Side-chain replacements in an antibody against a Bordetella DUF1508 protein

The target was a DUF1508 domain-containing protein from Bordetella, possibly a single domain of it, and the modelled site lay mostly on its β-strands.

Target sequence: MGEAETDWRQADDYYWAGAPGWTICRVWVGGAYRYELWHTRDGVGRMVGSRASFQGAVALFEQQAKG

Starting antibody Fv: VH: QVQLPESGPRLVKPSETLSLTCSVSGESINNSNLSWTWIRQHPGKGLEWIGNILYSGSSYYSPSLKTRLTISIDTSKNQFYLRLNSATAADTAVYYCARVDTIRYTGGLLVDLMDVWGQGTTVTVSS VL: DIVMTQSPLSLPVTPGEPASISCRSSQSLVLQGIYLMLDWYLQKPGQSPQLLIYLASIRFSGVPDRFSGSGSGTYFTLKISRVEAEDVGVYYCMQSRFPPPTFGQGTKVEIK

Structure prediction before any mutation:
């Protein structure tokens, strides 16, 4: 998906920045890699959810953006 | 009381396979919130993370050992295993198994706690 | 792999004195701008390692409050406000931000 790639800018090997306040990070936790979707508002970050792939985390963001 | 005794041969000849068992007691190894880890400590040196395994059999291996390493799990015996092929003197170490508990912290952060360790078993690779 | 470098490697202390151990990482251990993915372990003589501190500053259950941790992206400190005889052993930092988890080389704390 060209728009998904252009909507998410990779800041380093483990971080992607999307819409203002939204990031995806690749983390090692629970014995596996996970792609975590985070939302930061007023300096407070919350993990919205995690998925096994980057594309899965982007899809999770798209569900949040509709709501 | 959770305990993780390690067992296996204490002497391994070069080129042979180093094989160890971690026997878990006091809880079920079949638990999606836990992962199971091998760590070793070389003589007079620090700790080295070797790899892990989940109850599902999914595993991750240290890149330096990946080509020689197999970690496996048997949930019916409540045990997990280490096999390191083509042993050399550099594999001489105290081997530990350890439990990793994944907890939820503030903001939804997941944190791994390596909170229970076995007593360690010394393996010597020598002619 | 992320290199973890500890200082000092040997730390002789008198009981009742404070002790300070540092740990430096080859890359930042920050997650989401604020979480420091750095743990501390103690291996007492003849024993297995035991978890002391996680997230750079949070004491694990049962760890006395004389132990404290702090740090920034690449530099971390473990402090013992008043060393007791039971605190002797080798202290390791470990990073958990990037696999494989990697340990510092250890700091041996002993009574002089």
């Amino acid at each position: 998906m060209g728009e998904a790639e252009t909507d998410w800018r990779q800041a380093d090997d483990y971080y992607w920045a999307g819409a203002p306040g939204w990031t995806i990070c690749r983390v090692w936790v629970g014995g596996a890699y996970r792609y975590e979707l985070w939302h930061t508002r007023d300096g407070v970050g919350r993990m919205v959810g995690s998925r096994a792939s980057f594309q899965g985390a982007v899809a999770l963001f798209e569900q949040q953006a509709k709501g | 009381q959770v305990q993780l005794p390690e067992s296996g041969p204490r002497l391994v000849k070069p080129s042979e396979t180093l094989s160890l068992t971690c026997s878990v007691s006091g809880e079920s190894i079949n638990n999606s919130n836990l992962s199971w880890t091998w760590i070793r400590q070389h003589p007079g040196k620090g700790l080295e993370w070797i790899g892990n395994i989940l109850y599902s059999g999914s595993s991750y291996y240290s890149p330096s050992l990946k080509t020689r390493l197999t970690i496996s799990i048997d949930t019916s015996k409540n045990q997990f295993y280490l096999r390191l092929n083509s042993a050399t003197a550099a594999d001489t170490a105290v081997y530990y198994c350890a439990r990793v508990d994944t907890i939820r912290y503030t903001g939804g952060l997941l944190v791994d706690l390596m909170d229970v360790w076995g007593q360690g078993t010394t393996v010597t690779v020598s002619s | 792999d992320i290199v973890m470098t500890q200082s000092p490697l040997s730390l002789p202390v008198t009981p009742g004195e404070p002790a300070s151990i540092s740990c430096r990482s080859s890359q930042s251990l920050v997650l989401q701008g604020i979480y420091l993915m750095l743990d501390w372990y103690l291996q007492k003589p003849g024993q297995s390692p035991q978890l002391l501190i996680y997230l750079a500053s949070i004491r694990f259950s049962g760890v006395p409050d004389r132990f404290s941790g702090s740090g920034s992206g690449t530099y971390f400190t473990l402090k013992i406000s008043r060393v007791e005889a039971e605190d002797v052993g080798v202290y390791y930092c470990m990073q958990s931000r990037f696999p494989p988890p990697t340990f510092g080389q250890g700091t041996k704390v002993e009574i002089k």

The site included strand residues Y15, T23, C25 to V29, Y33, W38 and G45 to M47, with loop residues Y14, G30 and G31. Antibody residues carry H: or L: for the heavy or light chain and are numbered sequentially along each; unprefixed residues belong to the target. Structures and outcomes alike were computed, so every verdict reflects a predicted interface rather than an experiment. Each step was compared with the working design, the best so far.

Step 1. G to L at position H:107 in CDR-H3, with Q to M at position L:32 in CDR-L1, scored far below the starting design. H:G107 had formed a backbone-to-backbone hydrogen bond with M47. L:Q32 had hydrogen-bonded to T23 and, through its backbone, to Y15, while lying against C25 and W38. The variant could not be placed reliably, and either replacement might have been responsible.

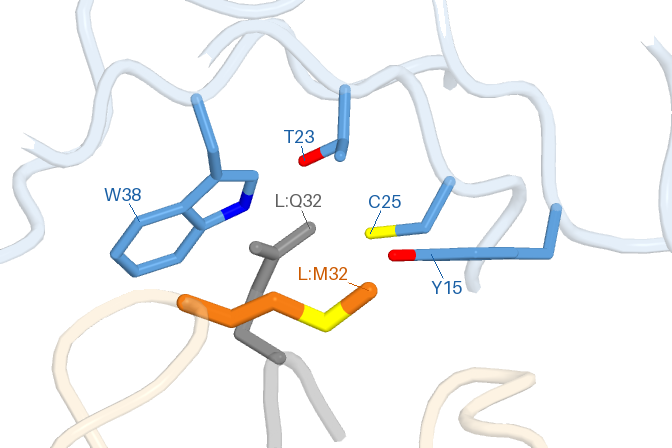
Q to M at L:32 near Y15, T23, C25 and W38, with the old side chain gray, the new one orange and target residues blue. These views use one predicted model apiece and draw its polar contacts as dashes; only those that persist from model to model count as bonds in the text.

Step 2. N to P at position H:52 in CDR-H2, with D to N at position H:112 in CDR-H3, also scored far below. The original residues had hydrogen-bonded to the backbones of G31 and G30 respectively, and H:D112 had rested on V29. Proline removed an amide and asparagine a charge, possibly loosening the hold on this loop, but no dependable complex emerged.

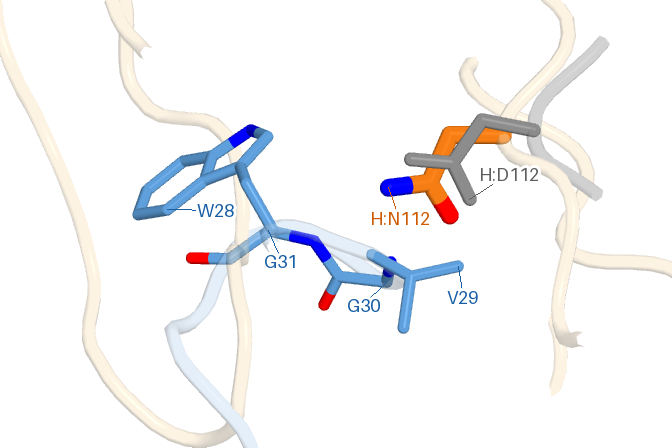
D to N at H:112, overlaid on the earlier pose near V29, G30 and G31.

Step 3. G to T at position H:108 in CDR-H3 fell far below the working design. The glycine had only grazed M47, so lost contacts hardly explained the result, and the variant's position was uncertain. A branched side chain may have restricted the loop's shape.

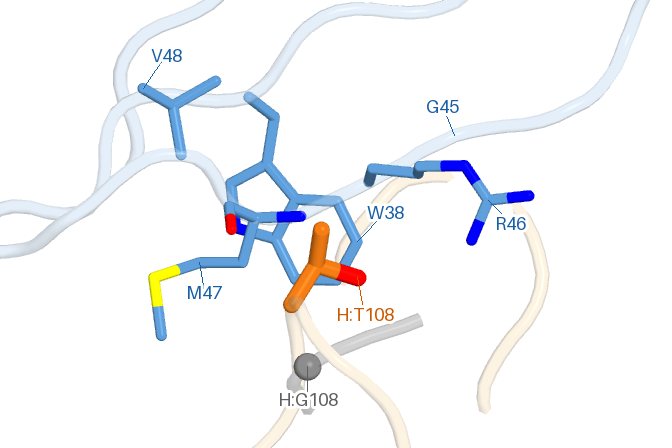
G to T at H:108, overlaid near R46, M47 and V48.

Step 4. G to L at position H:107, made alone, scored far below. The backbone bond to M47 gave way to an unresolved interface, probably because leucine needed more room or allowed fewer backbone angles. This replacement could by itself account for step 1.

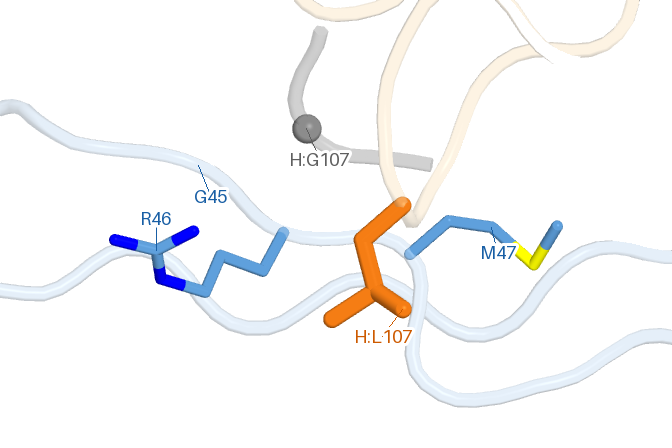
G to L at H:107, overlaid near G45, R46 and M47.

Step 5. N to S at position H:52 and L to R at position H:54, both in CDR-H2, gave a score far below the working design's. Serine may have been too short to reach G31, while arginine put a long, charged chain where leucine had brushed G30 and G31. With no trustworthy placement, the two effects remained inseparable.

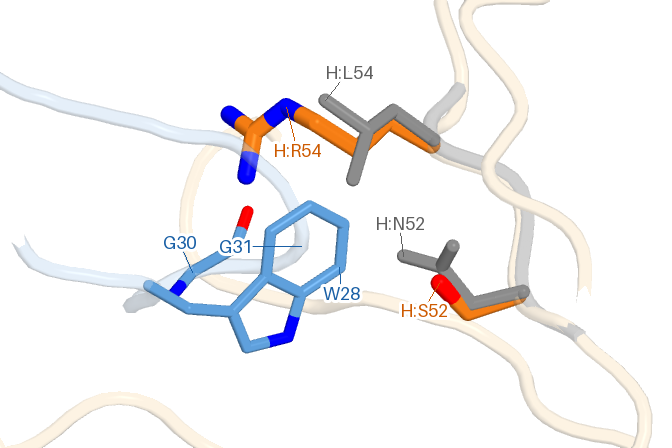
N to S at H:52 and L to R at H:54, overlaid near W28, G30 and G31.

Step 6. T to Y at position H:102 in CDR-H3, with F to L at position L:98 in CDR-L3, scored far below. The threonine had sat against G30 and the phenylalanine against Y14. Crowding at the first site or loss of aromatic packing at the second was plausible, though the variant's contacts could not be established.

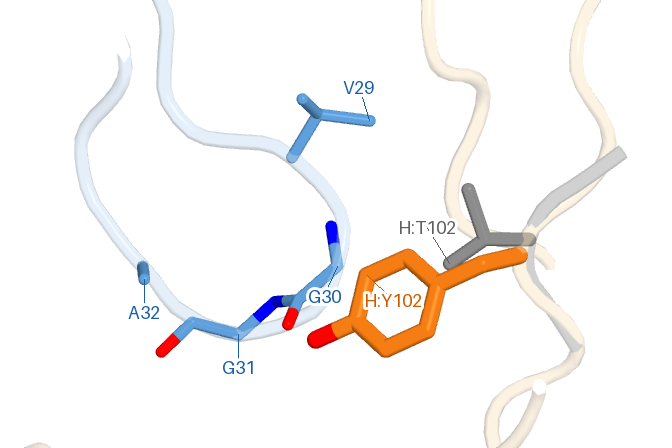
T to Y at H:102, overlaid near V29, G30 and G31.

Step 7. On its own, N to Y at position H:52 came in far below the working design. No convincing complex replaced the one in which asparagine had bonded to G31. Proline, serine and tyrosine all lacked its amide, suggesting that this compact polar group suited the exposed loop backbone, although only tyrosine was tried alone.

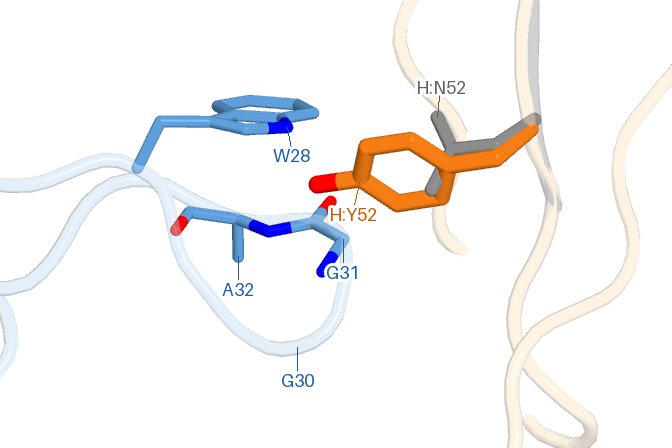
N to Y at H:52, overlaid near W28, G30 and G31.

Step 8. L to F at position H:110 in CDR-H3, with Q to E at position L:32, scored far below. The leucine had nestled against V29 and M47, where a rigid ring might have fitted poorly. Glutamate brought charge beside C25 and W38 and could not donate a side-chain hydrogen bond to T23. The modelled arrangement was too doubtful to show which mattered.

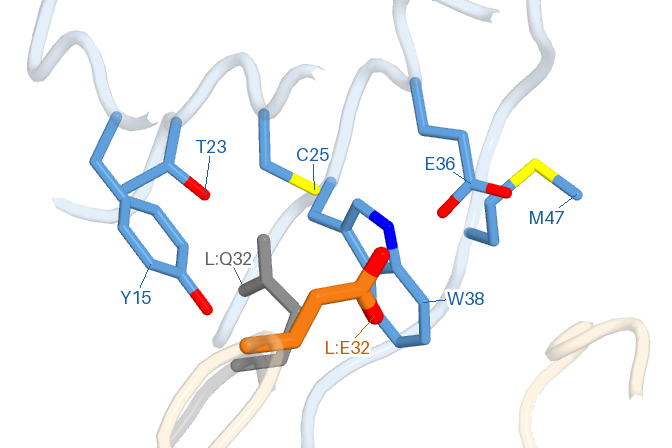
Q to E at L:32, overlaid near Y15, T23, C25 and W38.

Step 9. The single replacement L to S at position H:110 scored far below as well, leaving no settled complex. Small, polar serine presumably could not cover V29 and M47. Together with step 8, this suggested a need for leucine's shape as well as its nonpolar character.

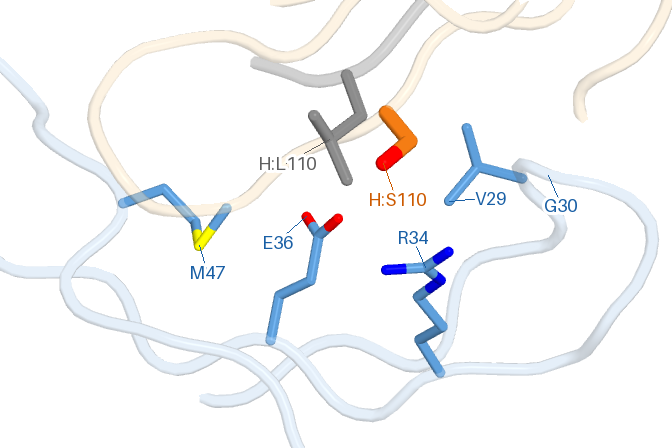
L to S at H:110, overlaid near V29 and M47.

Step 10. G to V at position H:107 landed far below the working design. Valine, like leucine, left the interface undefined where glycine had paired with the M47 backbone. Even a shorter branched side chain appeared unsuitable.

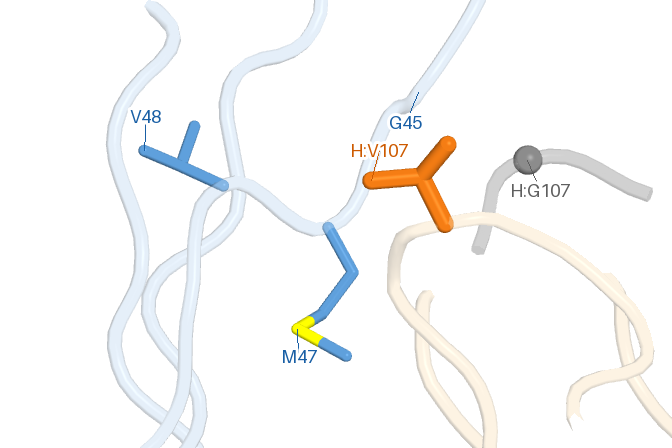
G to V at H:107, overlaid near G45, M47 and V48.

Step 11. L to V at position H:109 in CDR-H3 scored below the working design, a plain rather than a large drop. Leucine had leaned on W38. Valine was still nonpolar but may have lacked the reach, an inference its uncertain placement could not confirm.

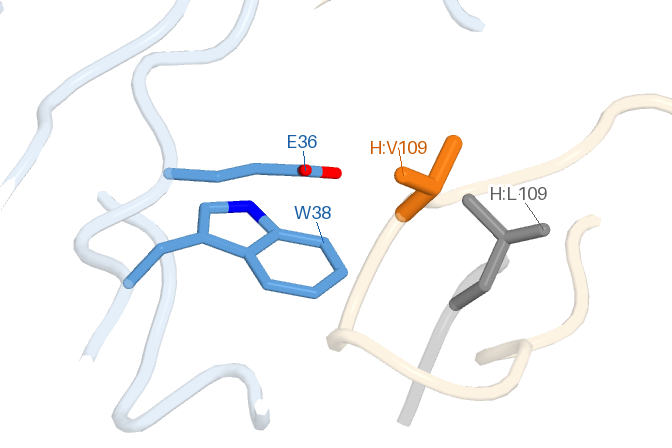
L to V at H:109 near E36 and W38.

Step 12. Q to M at position L:32 and I to Q at position L:34, both in CDR-L1, scored far above the working design and were carried forward. L:M32 kept the backbone bond to Y15, gave up the hydrogen bond to T23, and lay against Y15, T23, C25 and W38. A flexible, nonpolar chain plausibly suited this partly aromatic patch. L:Q34 just reached G45, whereas isoleucine had made no lasting contact, and H:T102 lost its packing on G30. Neither replacement was tried alone, so the gain belonged to the pair.

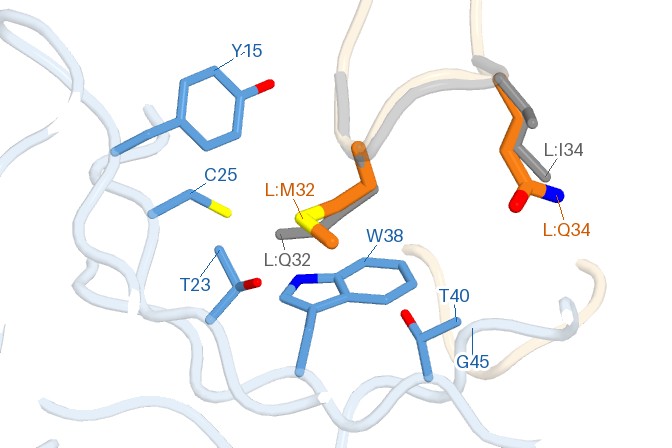
Q to M at L:32 and I to Q at L:34 near Y15, T23, C25, W38 and G45.

Step 13. L to G at position H:54 and Y to V at position H:60, both in CDR-H2, scored far below the new working design and yielded no reliable complex. H:L54 had only skimmed G30 and G31, and H:Y60 likewise W28 and Y33. Such light contacts did not explain the drop; the larger residues may have supported the antibody's own loop.

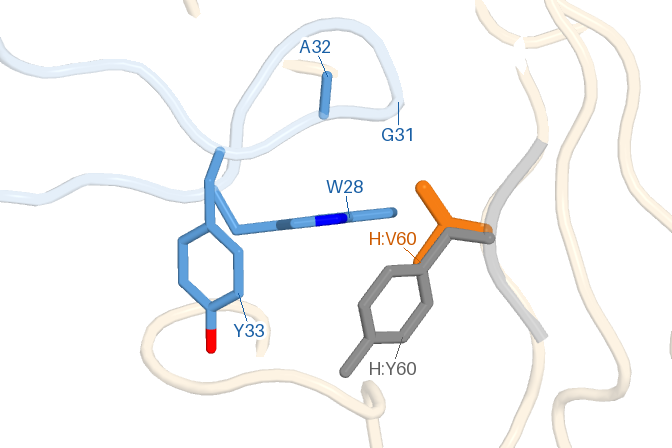
Y to V at H:60, overlaid near W28 and Y33.

Step 14. P to Y at position L:99 in CDR-L3 scored above the working design and was retained. Tyrosine preserved proline's packing against W28 and Y33 and added a hydrogen bond from its backbone to Y33. Proline has no backbone NH, so its removal may have freed a donor. H:Y60 also gained contact with G31 and A32.

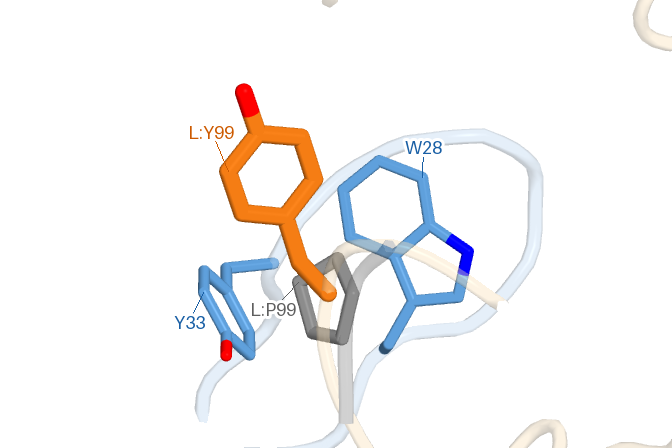
P to Y at L:99 near W28 and Y33.

Step 15. I to V at position L:58 in CDR-L2, with Y to A at position L:99, scored above the working design, and both were kept. Neither residue at L:58 touched the target consistently. L:A99 retained the packing on W28 and Y33 and the backbone bond, suggesting that the tyrosine ring had been dispensable. H:Y60 lost its contacts with G31 and A32, and H:L110 its contact with V29. The contacts did not explain the gain, and neither replacement could be credited alone.

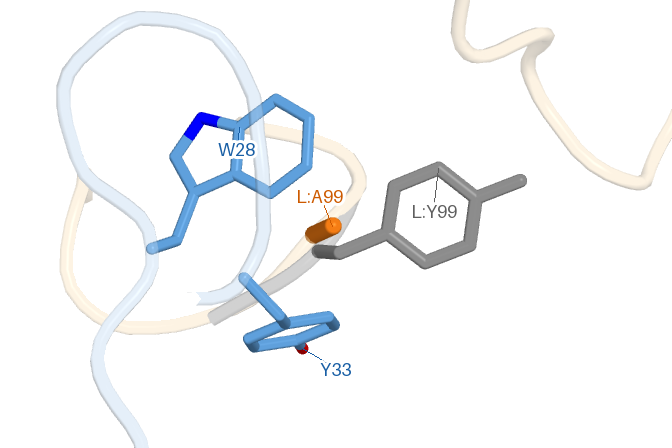
Y to A at L:99 near W28 and Y33.

Step 16. G to L at position H:107, repeated on this working design, scored far below it. The backbone pairing with M47 again gave way to an indeterminate complex, so the light-chain changes had not relieved the apparent need for glycine.

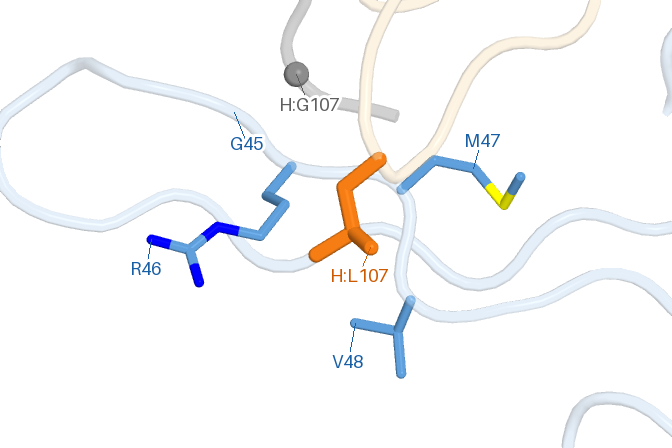
G to L at H:107, overlaid near R46, M47 and V48.

The best design came from step 15 and scored far above the start, with a confidently predicted interface. It carried L:M32, L:Q34, L:V58 and L:A99, and its heavy chain was unchanged.

Final sequence: VH: QVQLPESGPRLVKPSETLSLTCSVSGESINNSNLSWTWIRQHPGKGLEWIGNILYSGSSYYSPSLKTRLTISIDTSKNQFYLRLNSATAADTAVYYCARVDTIRYTGGLLVDLMDVWGQGTTVTVSS VL: DIVMTQSPLSLPVTPGEPASISCRSSQSLVLMGQYLMLDWYLQKPGQSPQLLIYLASVRFSGVPDRFSGSGSGTYFTLKISRVEAEDVGVYYCMQSRFAPPTFGQGTKVEIK

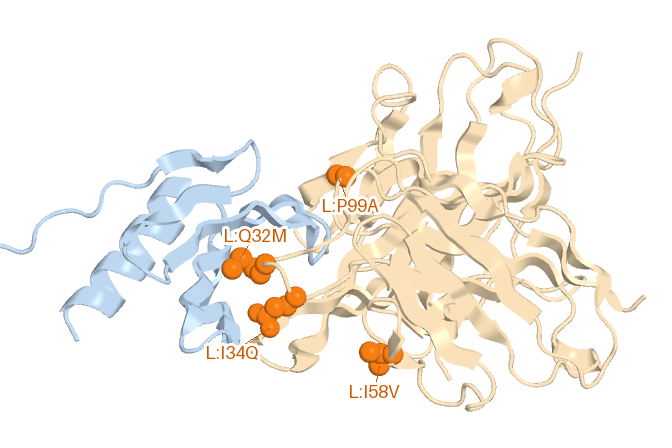
The final complex, with the target pale blue, the antibody pale orange and side chains differing from the start as orange spheres.

The predictions favored a binder that combined backbone hydrogen bonds with fitted nonpolar packing. On the heavy chain, this meant glycine at H:107 to pair with M47, glycine beside it at H:108, and leucines at H:109 and H:110 against W38 and M47. The polar side chains of H:N52 and H:D112 held the backbones of G31 and G30.

On the light chain, they favored methionine at L:32 across Y15, T23, C25 and W38, together with glutamine at L:34, which hydrogen-bonded to the G45 backbone in the final model. L:99 was best served by a backbone free to bond with Y33, and alanine sufficed. Aromatic residues completed the surface: H:W49 and H:Y60 on W28, L:Y35 on W38, and L:F98 on Y14. The clearest things to avoid were branched side chains at the two glycines, shorter ones at the two leucines, a bulky ring at H:52 and proline at L:99.